The target is the FtsK domain of EccC3, an ESX-3 secretion system protein from Mycobacterium tuberculosis.

Target sequence: GEPLMFDLKDEAEGGMGPHGLMIGMTGSGKSQTLMSILLSLLTTHSAERLIVIYADFKGEAGADSFRDFPQVVAVISNMAEKKSLADRFADTLRGEVARREMLLREAGRKVQGSAFNSVLEYENAIAAGHSLPPIPTLFVVADEFTLMLADHPEYAELFDYVARKGRSFRIHILFASQTLDVGKIKDIDKNTAYRIGLKVASPSVSR

Starting minibinder sequence: GLVQILIRNAKGLLEEMKDHPKVAKKLKKLIKEFEKAQKMVDKGEDDTDEYNEGMAKLNKSAIKILKEINKIRAQ

Folding the sequences together gives this model.
Amino acid sequence: GEPLMFDLKDEAEGGMGPHGLMIGMTGSGKSQTLMSILLSLLTTHSAERLIVIYADFKGEAGADSFRDFPQVVAVISNMAEKKSLADRFADTLRGEVARREMLLREAGRKVQGSAFNSVLEYENAIAAGHSLPPIPTLFVVADEFTLMLADHPEYAELFDYVARKGRSFRIHILFASQTLDVGKIKDIDKNTAYRIGLKVASPSVSR
Amino acid sequence: GLVQILIRNAKGLLEEMKDHPKVAKKLKKLIKEFEKAQKMVDKGEDDTDEYNEGMAKLNKSAIKILKEINKIRAQ
């Protein structure tokens, strides 16, 4: 399969929605597809419009090659080898969610006397002439996330929370897994706008 | 699709760099690597070993091009 072109707007604006799911077995081209998607985003977005967190449980993708791009604010690899790295990913994600919540609260109080409920409202205030710093879309790649949750089930509530808040906070997660079993994240099916299924193809003639 | 935007931008930047021959030569070489990898991808069927190898080479060349573009623009 070939990667889909990403539009990071929500469904109401004709976008692909807040989150995506990619399923691919070993040898299915999952790593190459992830890299292609990330390259597409990095080519078309400045760091003022997009920031990226790349998290890989097994460290099998060449994610370190992206570390030097200004949009990439964290690359956390090999979380299977060290619990502290999985904790670091969770803490980074919590911190960014908290930061966005604070920005929306502070700007909303300044502009209208009450917190903004979404990055969209924040952006509307900028368009109306208010002097506010831009809030970039956060794109998170969570590769082999089902293995990470099997090893660290305590983070399931964090991912559920981020999945619910993604539209409001302009946070988009691409969950990548070898399996279709995503039942440990209650809201992922409800908040996933697209799915990418990958197969290992053999060169063969069926005719 | 989106990788075609990268190569279009790189070729435009190559024209802008006519007065900097060492930079232009490096960027031209990277564009050639990308185009060779693209031909390999075009020959492969989806999800075959040839297609996946071509995609890996295409992604590596695209990373090099994007890094070089960023380096030039920072100057």
């Amino acid at each position: 399969g070939e990667p889909l072109m990403f539009d990071l707007k929500d469904e109401a604006e004709g976008g692909m929605g807040p989150h995506g799911l990619m399923i691919g077995m070993t040898g299915s081209g999952k790593s190459q597809t992830l890299m292609s998607i990330l390259l597409s985003l990095l080519t078309t977005h400045s760091a003022e419009r997009l920031i990226v967190i790349y998290a890989d449980f097994k460290g099998e993708a060449g994610a370190d090659s992206f570390r030097d791009f200004p949009q990439v604010v964290a690359v956390i690899s090999n979380m299977a080898e060290k619990k502290s790295l999985a904790d670091r990913f969770a803490d980074t994600l919590r911190g960014e969610v908290a930061r966005r919540e604070m920005l929306l609260r502070e700007a909303g109080r300044k502009v209208q006397g009450s917190a903004f409920n979404s990055v969209l409202e924040y952006e509307n205030a900028i368009a109306a002439g208010h002097s506010l710093p831009p809030i970039p879309t956060l794109f998170v790649v969570a590769d082999e996330f089902t293995l990470m949750l099997a090893d660290h089930p305590e983070y399931a509530e964090l991912f559920d929370y981020v999945a619910r808040k993604g539209r409001s906070f302009r946070i988009h997660i691409l969950f990548a897994s070898q399996t279709l079993d995503v039942g440990k994240i209650k809201d992922i099916d409800k908040n996933t706008a697209y799915r990418i299924g990958l197969k290992v193809a053999s060169p063969s003639v069926s005719r | 699709g989106l990788v075609q935007i990268l190569i279009r931008n790189a070729k435009g930047l190559l024209e802008e760099m006519k007065d900097h021959p060492k930079v232009a030569k490096k960027l031209k070489k990277l564009i050639k690597e990308f185009e060779k990898a693209q031909k390999m991808v075009d020959k492969g069927e989806d999800d075959t070993d040839e297609y996946n190898e071509g995609m890996a080479k295409l992604n590596k060349s695209a990373i090099k091009i994007l890094k070089e573009i960023n380096k030039i623009r920072a100057q």

All structures and binding outcomes described here are computed predictions, not measurements.

## Design 1

What would you expect Ala56→Ile/Asn59→Met/Ile63→His, in the binder's third helix, to do to predicted binding?

Result: Probably weaken it, so the starting design remains the incumbent, the best so far. Binder Asn59 hydrogen-bonds to target Ser36 and the Gln32 backbone, Ile63 rests against target Leu39, Phe66 and Phe69, and Ala56 only grazes Gln32. The variant has no reliable pose, but losing the amide or putting polar histidine on a hydrophobic patch could be costly.

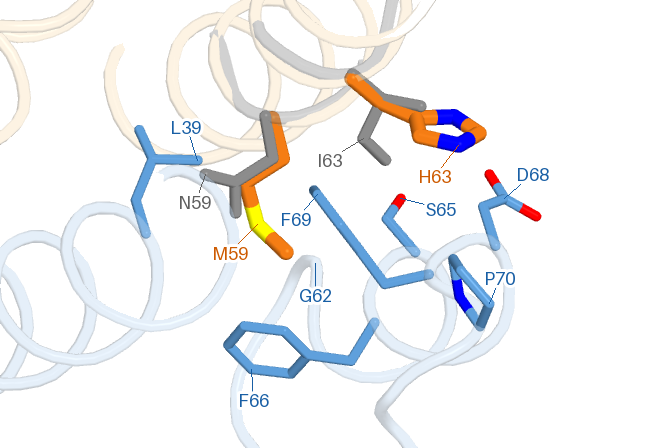
Asn59→Met/Ile63→His near target Leu39, Phe66 and Phe69, with the old binder overlaid on the new pose (old side chains gray, new ones orange, target residues blue). Only one of the repeated predictions is pictured each time, with dashes for its possible hydrogen bonds; the text follows the consensus of the predictions, so the two can differ.

## Design 2

Would you keep the Leu6→Met/Asn59→Ile/Ile63→Leu variant or drop it?

Result: Drop it; predicted binding suffers. Leu6, in the binder's first helix, touches target Thr43 in the incumbent. Positions 6 and 63 stay hydrophobic but change shape, while isoleucine cannot make Asn59's side-chain hydrogen bonds. The new pose is uncertain, and no single substitution can be blamed.

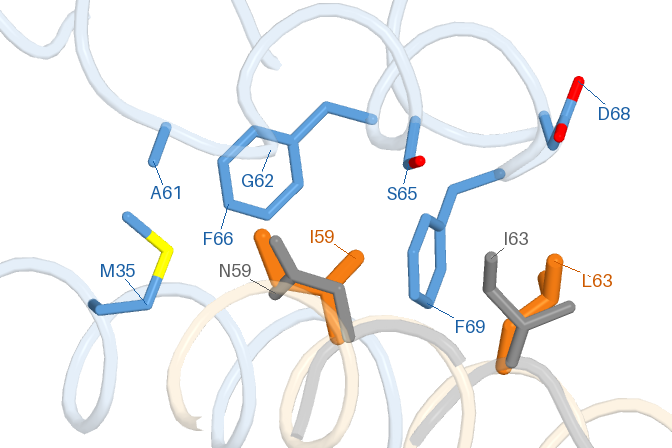
Asn59→Ile/Ile63→Leu near target Met35, Phe66 and Phe69, with the old binder overlaid on the new pose.

## Design 3

Does Arg8→Glu/Asp47→Glu/Thr48→Ser improve predicted binding to the target?

Result: No, it is roughly neutral, and the incumbent stays. Binder Arg8 and Thr48 have no steady target contact, while loop residue Asp47 hydrogen-bonds to the backbone of target Gly1 and touches Val200. The variant cannot be placed reliably, but both loop substitutions are conservative, which may explain the tolerance.

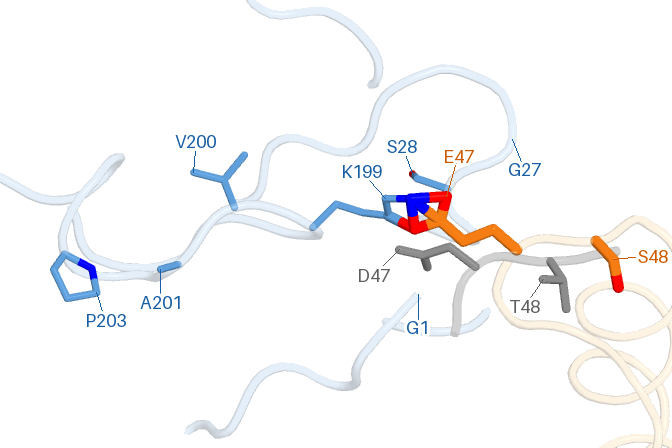
Asp47→Glu/Thr48→Ser near target Gly1, Gly27 and Val200.

## Design 4

What effect, if any, would you expect Asp46→Asn to have on binding?

Result: Probably none; it is predicted to match the incumbent and is not kept. Asp46, in a binder loop, only brushes target Gly1, so its charge may contribute little. The asparagine's contacts are uncertain.

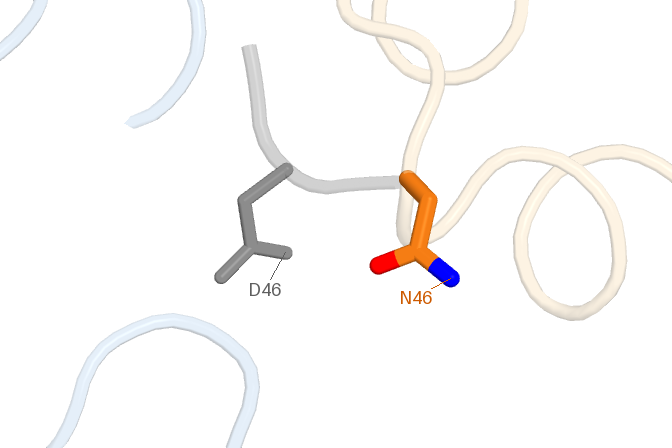
Asp46→Asn, with the old binder overlaid on the new pose and no target residue close enough to draw.

## Design 5

Would you keep or drop Leu66→Gln?

Result: Drop it; modelled binding weakens. From the binder's third helix, Leu66 nestles against target Leu42, Thr43 and Phe69. No dependable pose emerges for glutamine, but a polar amide is probably a poor match for this largely nonpolar surface, where it would shed water with little in return.

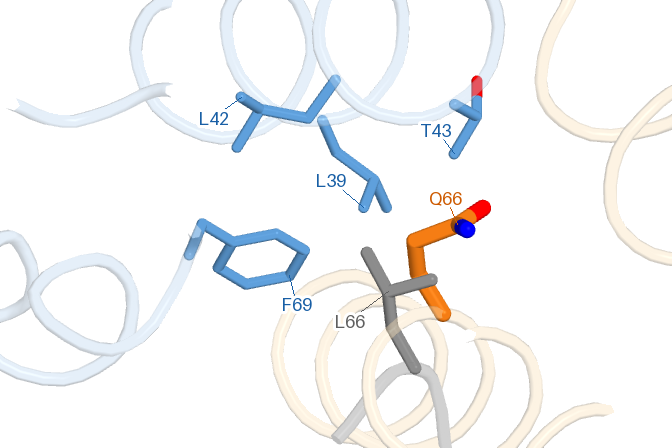
Leu66→Gln among target Leu39, Leu42, Thr43 and Phe69.

## Design 6

Does Asp19→Asn/Ala56→Asp/Asn59→Leu improve modelled binding?

Result: No, it is about level, and the incumbent stands. Binder Asp19 has no regular target partner and Ala56 hardly reaches target Gln32, but leucine at 59 gives up a hydrogen-bonding side chain. Those bonds therefore seem dispensable in this combination. Leucine might compensate against target Met35 and Leu39, though the pose is too uncertain to tell.

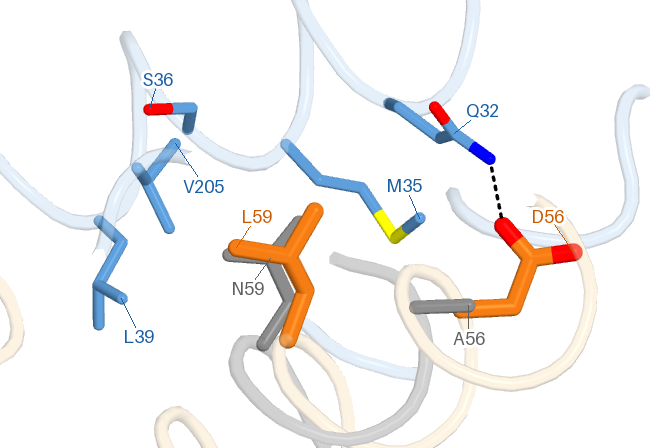
Ala56→Asp/Asn59→Leu near target Gln32, Met35, Ser36 and Leu39.

## Design 7

How would you expect Leu2→Asp/Glu45→Trp/Met55→Gln to affect binding strength?

Result: Little change is predicted, and the substitutions are not kept. In the incumbent, Leu2 lies against target Met5 and Ser40, Met55 meets target Gln32, and loop residue Glu45 has no lasting contact. These contacts do not explain why such large chemical changes are tolerated, and the new pose is unreliable.

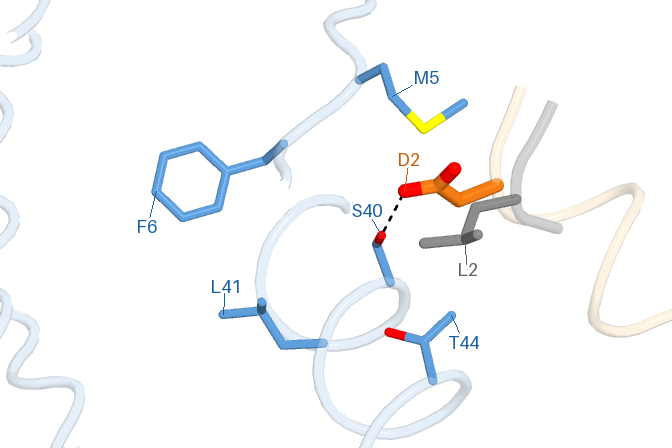
Leu2→Asp near target Met5, Phe6 and Ser40.

## Design 8

Is Glu53→Ala/Leu58→Ala/Ile63→Val a variant to keep or to drop?

Result: Drop it; computed binding suffers. Of these third-helix residues, only Ile63 steadily touches the target, at Leu39, Phe66 and Phe69. Valine offers that patch less surface, but trimming binder Leu58 could also loosen the binder's own fold. Without a trustworthy pose, the cause stays open.

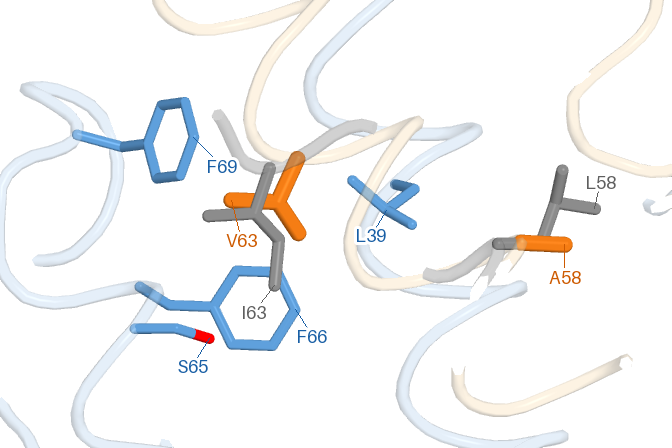
Leu58→Ala/Ile63→Val with target Leu39, Ser65, Phe66 and Phe69.

## Design 9

Does Met55→His improve predicted binding?

Result: No, it makes predicted binding worse, and the incumbent stays. Met55, in the binder's third helix, lies along target Gln32. A rigid histidine ring may fit there less readily than a flexible chain, although the variant's placement is unresolved.

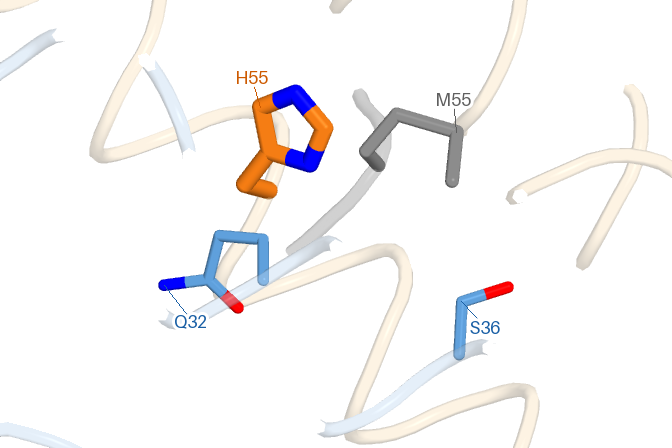
Met55→His beside target Gln32 and Ser36.

## Design 10

What would you expect Asp47→Gln/Thr48→Phe/Asn59→Tyr to do to computed binding?

Result: Probably weaken it, so it is set aside. The binder's loop loses a charge near target Gly1 and gains a bulky ring. Tyrosine may also crowd the space that binder Asn59 occupies among target Gln32, Met35, Ser36 and Leu39. There is no firm pose to help separate these possibilities.

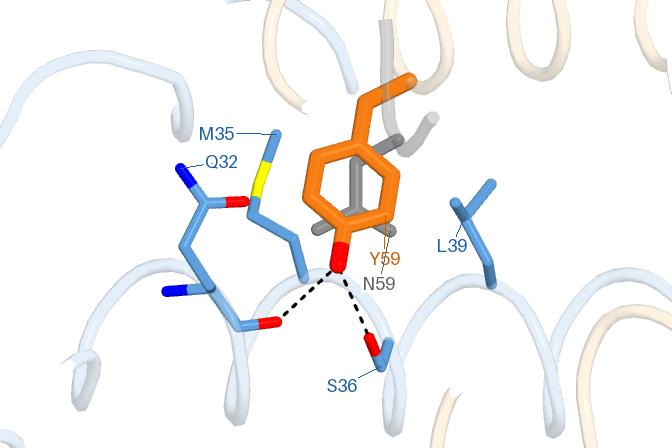
Asn59→Tyr among target Gln32, Met35, Ser36 and Leu39.

## Design 11

Would you keep the Lys67→Leu variant or drop it?

Result: Drop it; predicted binding falls. Lys67, in the binder's third helix, hydrogen-bonds to the backbone of target Ser65 and leans on Phe69. The new contacts are uncertain, but leucine is shorter and lacks the charged amino group, which suggests that lysine's tip matters.

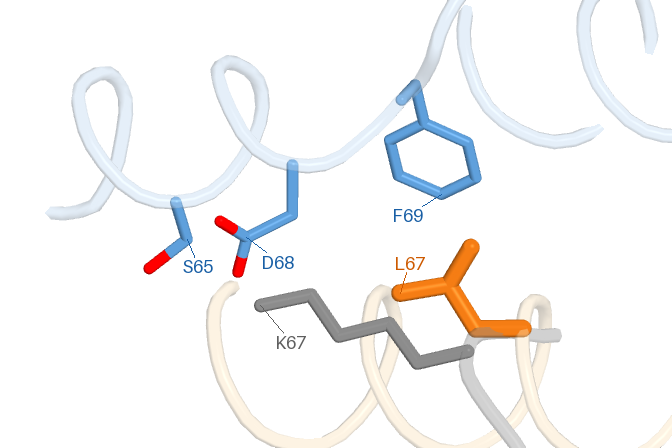
Lys67→Leu near target Ser65, Asp68 and Phe69.

## Design 12

Does Leu2→His improve computed binding to the target?

Result: No, it is roughly neutral and is not adopted. Near the binder's N-terminus, histidine retains leucine's contact with target Ser40 but loses Met5. The pose shifts, bringing binder Ile5 against target Thr43 and binder Ile63 against target Ser65, while binder Asp46 hydrogen-bonds to the target's Gly1 backbone. These gains may offset the loss.

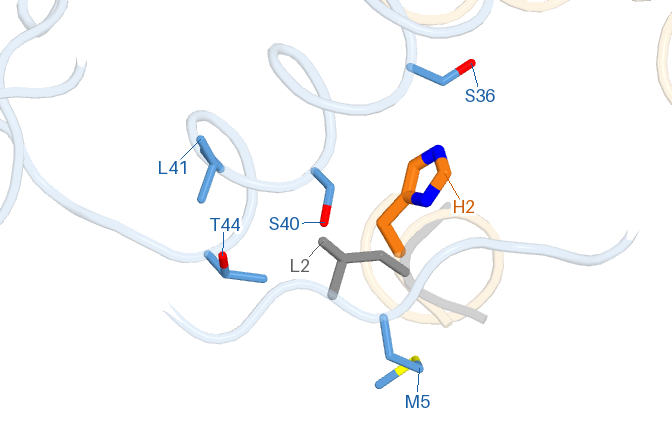
Leu2→His near target Met5, Ser36 and Ser40.

## Design 13

What, if anything, would you expect Ile5→Pro to do to predicted binding?

Result: Probably strengthen it, and this design becomes the incumbent. Ile5, at the start of the binder's first helix, has no steady target contact, and proline only skims target Met5 and Thr43. Nearby, however, binder Leu2 trades target Ser40 for Ser36 and Ile37, and binder Val3 reaches target Leu39. Proline restricts the backbone and is often well tolerated in a helix's first turn, so it may help by positioning the preceding residues.

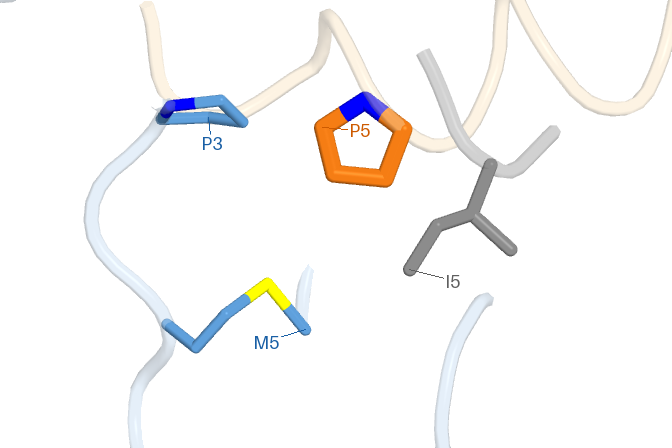
Ile5→Pro near target Pro3 and Met5.

## Design 14

With binder Pro5 in place, would you keep or drop Lys67→Leu?

Result: Drop it; predicted binding is far worse. In this incumbent, Lys67 forms a salt bridge with target Asp68 as well as contacting Ser65 and Phe69. Leucine cannot pair with a charge, which may be why the penalty exceeds that in Design 11, though the variant again has no reliable pose.

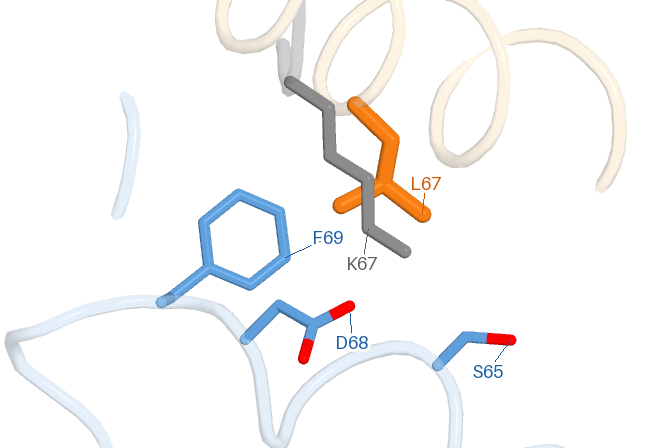
Lys67→Leu beside target Ser65, Asp68 and Phe69.

## Design 15

Does Ile63→Val alone improve modelled binding?

Result: No, it is roughly neutral, so the binder retains Ile63. Valine loses target Ser65 but still meets Leu39, Phe66 and Phe69. The pose shifts, adding contacts from binder Leu2, Thr48 and Asp49 to target Ser40, Ala201 and Pro203, respectively. A smaller branched hydrophobe thus seems acceptable. This hints that the alanines contribute to the loss in Design 8, although that design has a different parent.

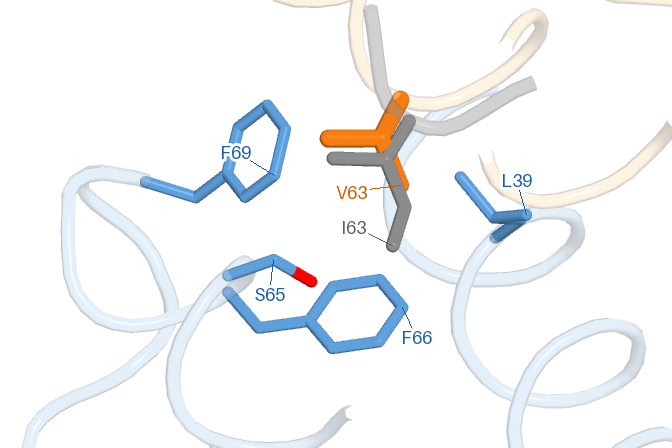
Ile63→Val near target Leu39, Ser65, Phe66 and Phe69.

## Design 16

How would you expect Val3→Leu to change the modelled strength of binding?

Result: Probably strengthen it greatly, making this the new incumbent. In the binder's N-terminal loop, Val3 touches target Leu39, whereas leucine spans both Ser36 and Leu39. Binder Pro5 also gains target Thr44 and binder Lys67 settles against target Asp68, while binder Asn59 loses target Met35. Leucine's extra reach plausibly seats the loop more snugly on the target helix.

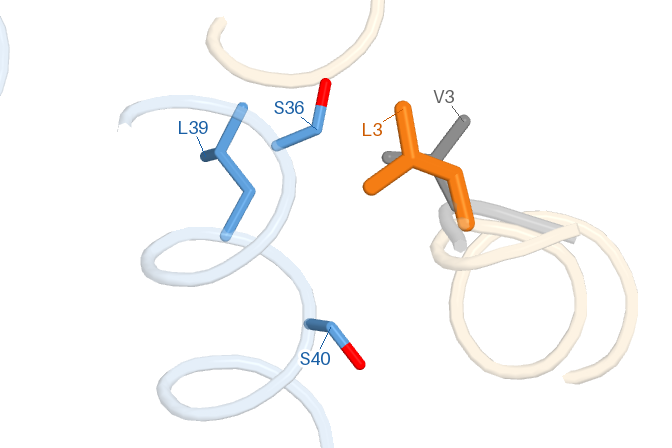
Val3→Leu beside target Ser36, Leu39 and Ser40.

## Design 17

Would you keep Asp46→Glu/Thr48→Ser/Ala62→Gly or drop it?

Result: Keep it; predicted binding improves slightly, and it becomes the incumbent. Neither new loop residue holds a steady target contact, and Gly62 in the third helix, like alanine before it, only grazes target Leu39. Elsewhere, binder Asp47 gains a hydrogen bond to target Thr26, and binder Leu3 and Leu6 reach target Ser40 and Leu39, respectively. Close packing is lost between binder Asn59 and target Leu39, and between binder Lys67 and target Asp68. The small benefit seems indirect and cannot be assigned to one substitution.

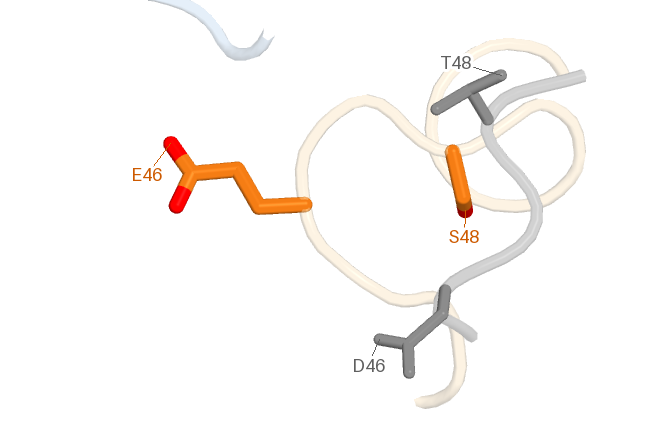
Asp46→Glu/Thr48→Ser, with the old binder overlaid on the new pose and no target residue near enough to draw.

## Design 18

Does the reversal Glu46→Asp improve predicted binding?

Result: No, it is roughly neutral, so Glu46 stays in the binder. Neither acid steadily touches the target. Binder Asp47 switches its hydrogen bond from target Thr26 to the Gly1 backbone, binder Tyr51 gains one to target Glu2, and binder Asn59 loses its packing against target Ser36. Side-chain length at 46 appears to matter little by itself.

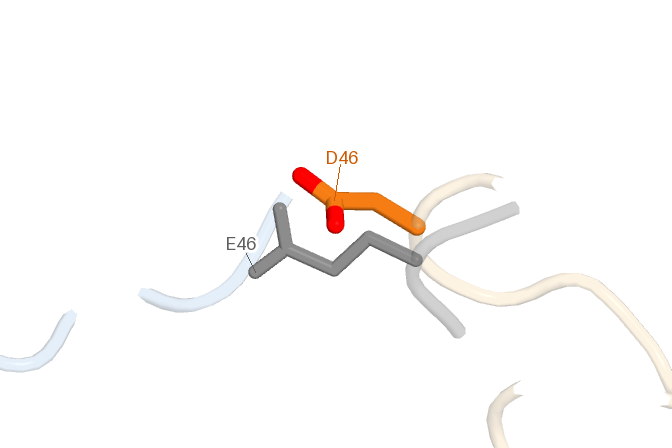
Glu46→Asp, with no target residue close enough to draw.

## The overall best

Design 17 is the best, carrying Val3→Leu/Ile5→Pro/Asp46→Glu/Thr48→Ser/Ala62→Gly. It is predicted to bind far better than the starting design, and its interface is modelled with confidence.

Final sequence: GLLQPLIRNAKGLLEEMKDHPKVAKKLKKLIKEFEKAQKMVDKGEEDSDEYNEGMAKLNKSGIKILKEINKIRAQ

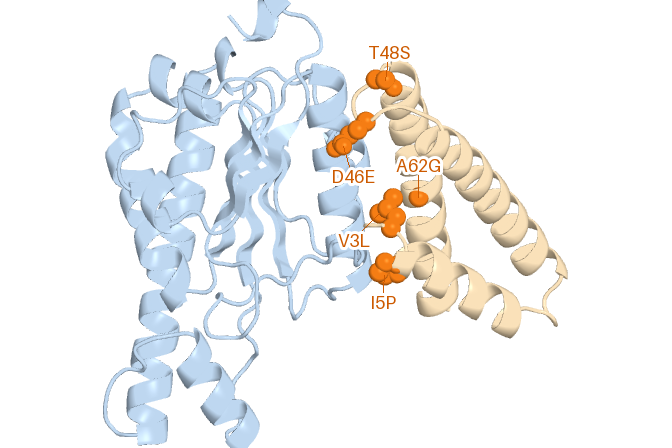
The whole final complex, with the target pale blue, the binder pale orange and side chains that differ from the start shown as orange spheres.

## What this target wants from a binder

The predictions favor nonpolar side chains along the target helix bearing Ser36, Leu39 and Thr43. The clearest gains come from proline at binder position 5, which may organize the N-terminus, and leucine at 3, which finally rests on target Leu39 and Ser40. Binder Leu2 and Leu6 extend this surface, though position 2 tolerates polar residues in the starting design.

On the binder's third helix, the predictions favor isoleucine or valine at 63 and leucine at 66, covering target Leu39, Leu42, Phe66 and Phe69. Beside them, lysine at 67 pairs with target Asp68. Flexible methionine at 55 suits target Gln32, and asparagine at 59 hydrogen-bonds to target Gln32 and Ser36, although leucine is tolerated there in one combination. The binder's loop at 46 to 48, where Asp47 reaches target Thr26, accepts conservative substitutions.

The predictions argue against leucine at binder position 67 above all, and also against glutamine at 66 and histidine at 55. Methionine, isoleucine or tyrosine at 59 and histidine or leucine at 63 call for caution, but each appears only alongside other substitutions, so its own cost is unknown.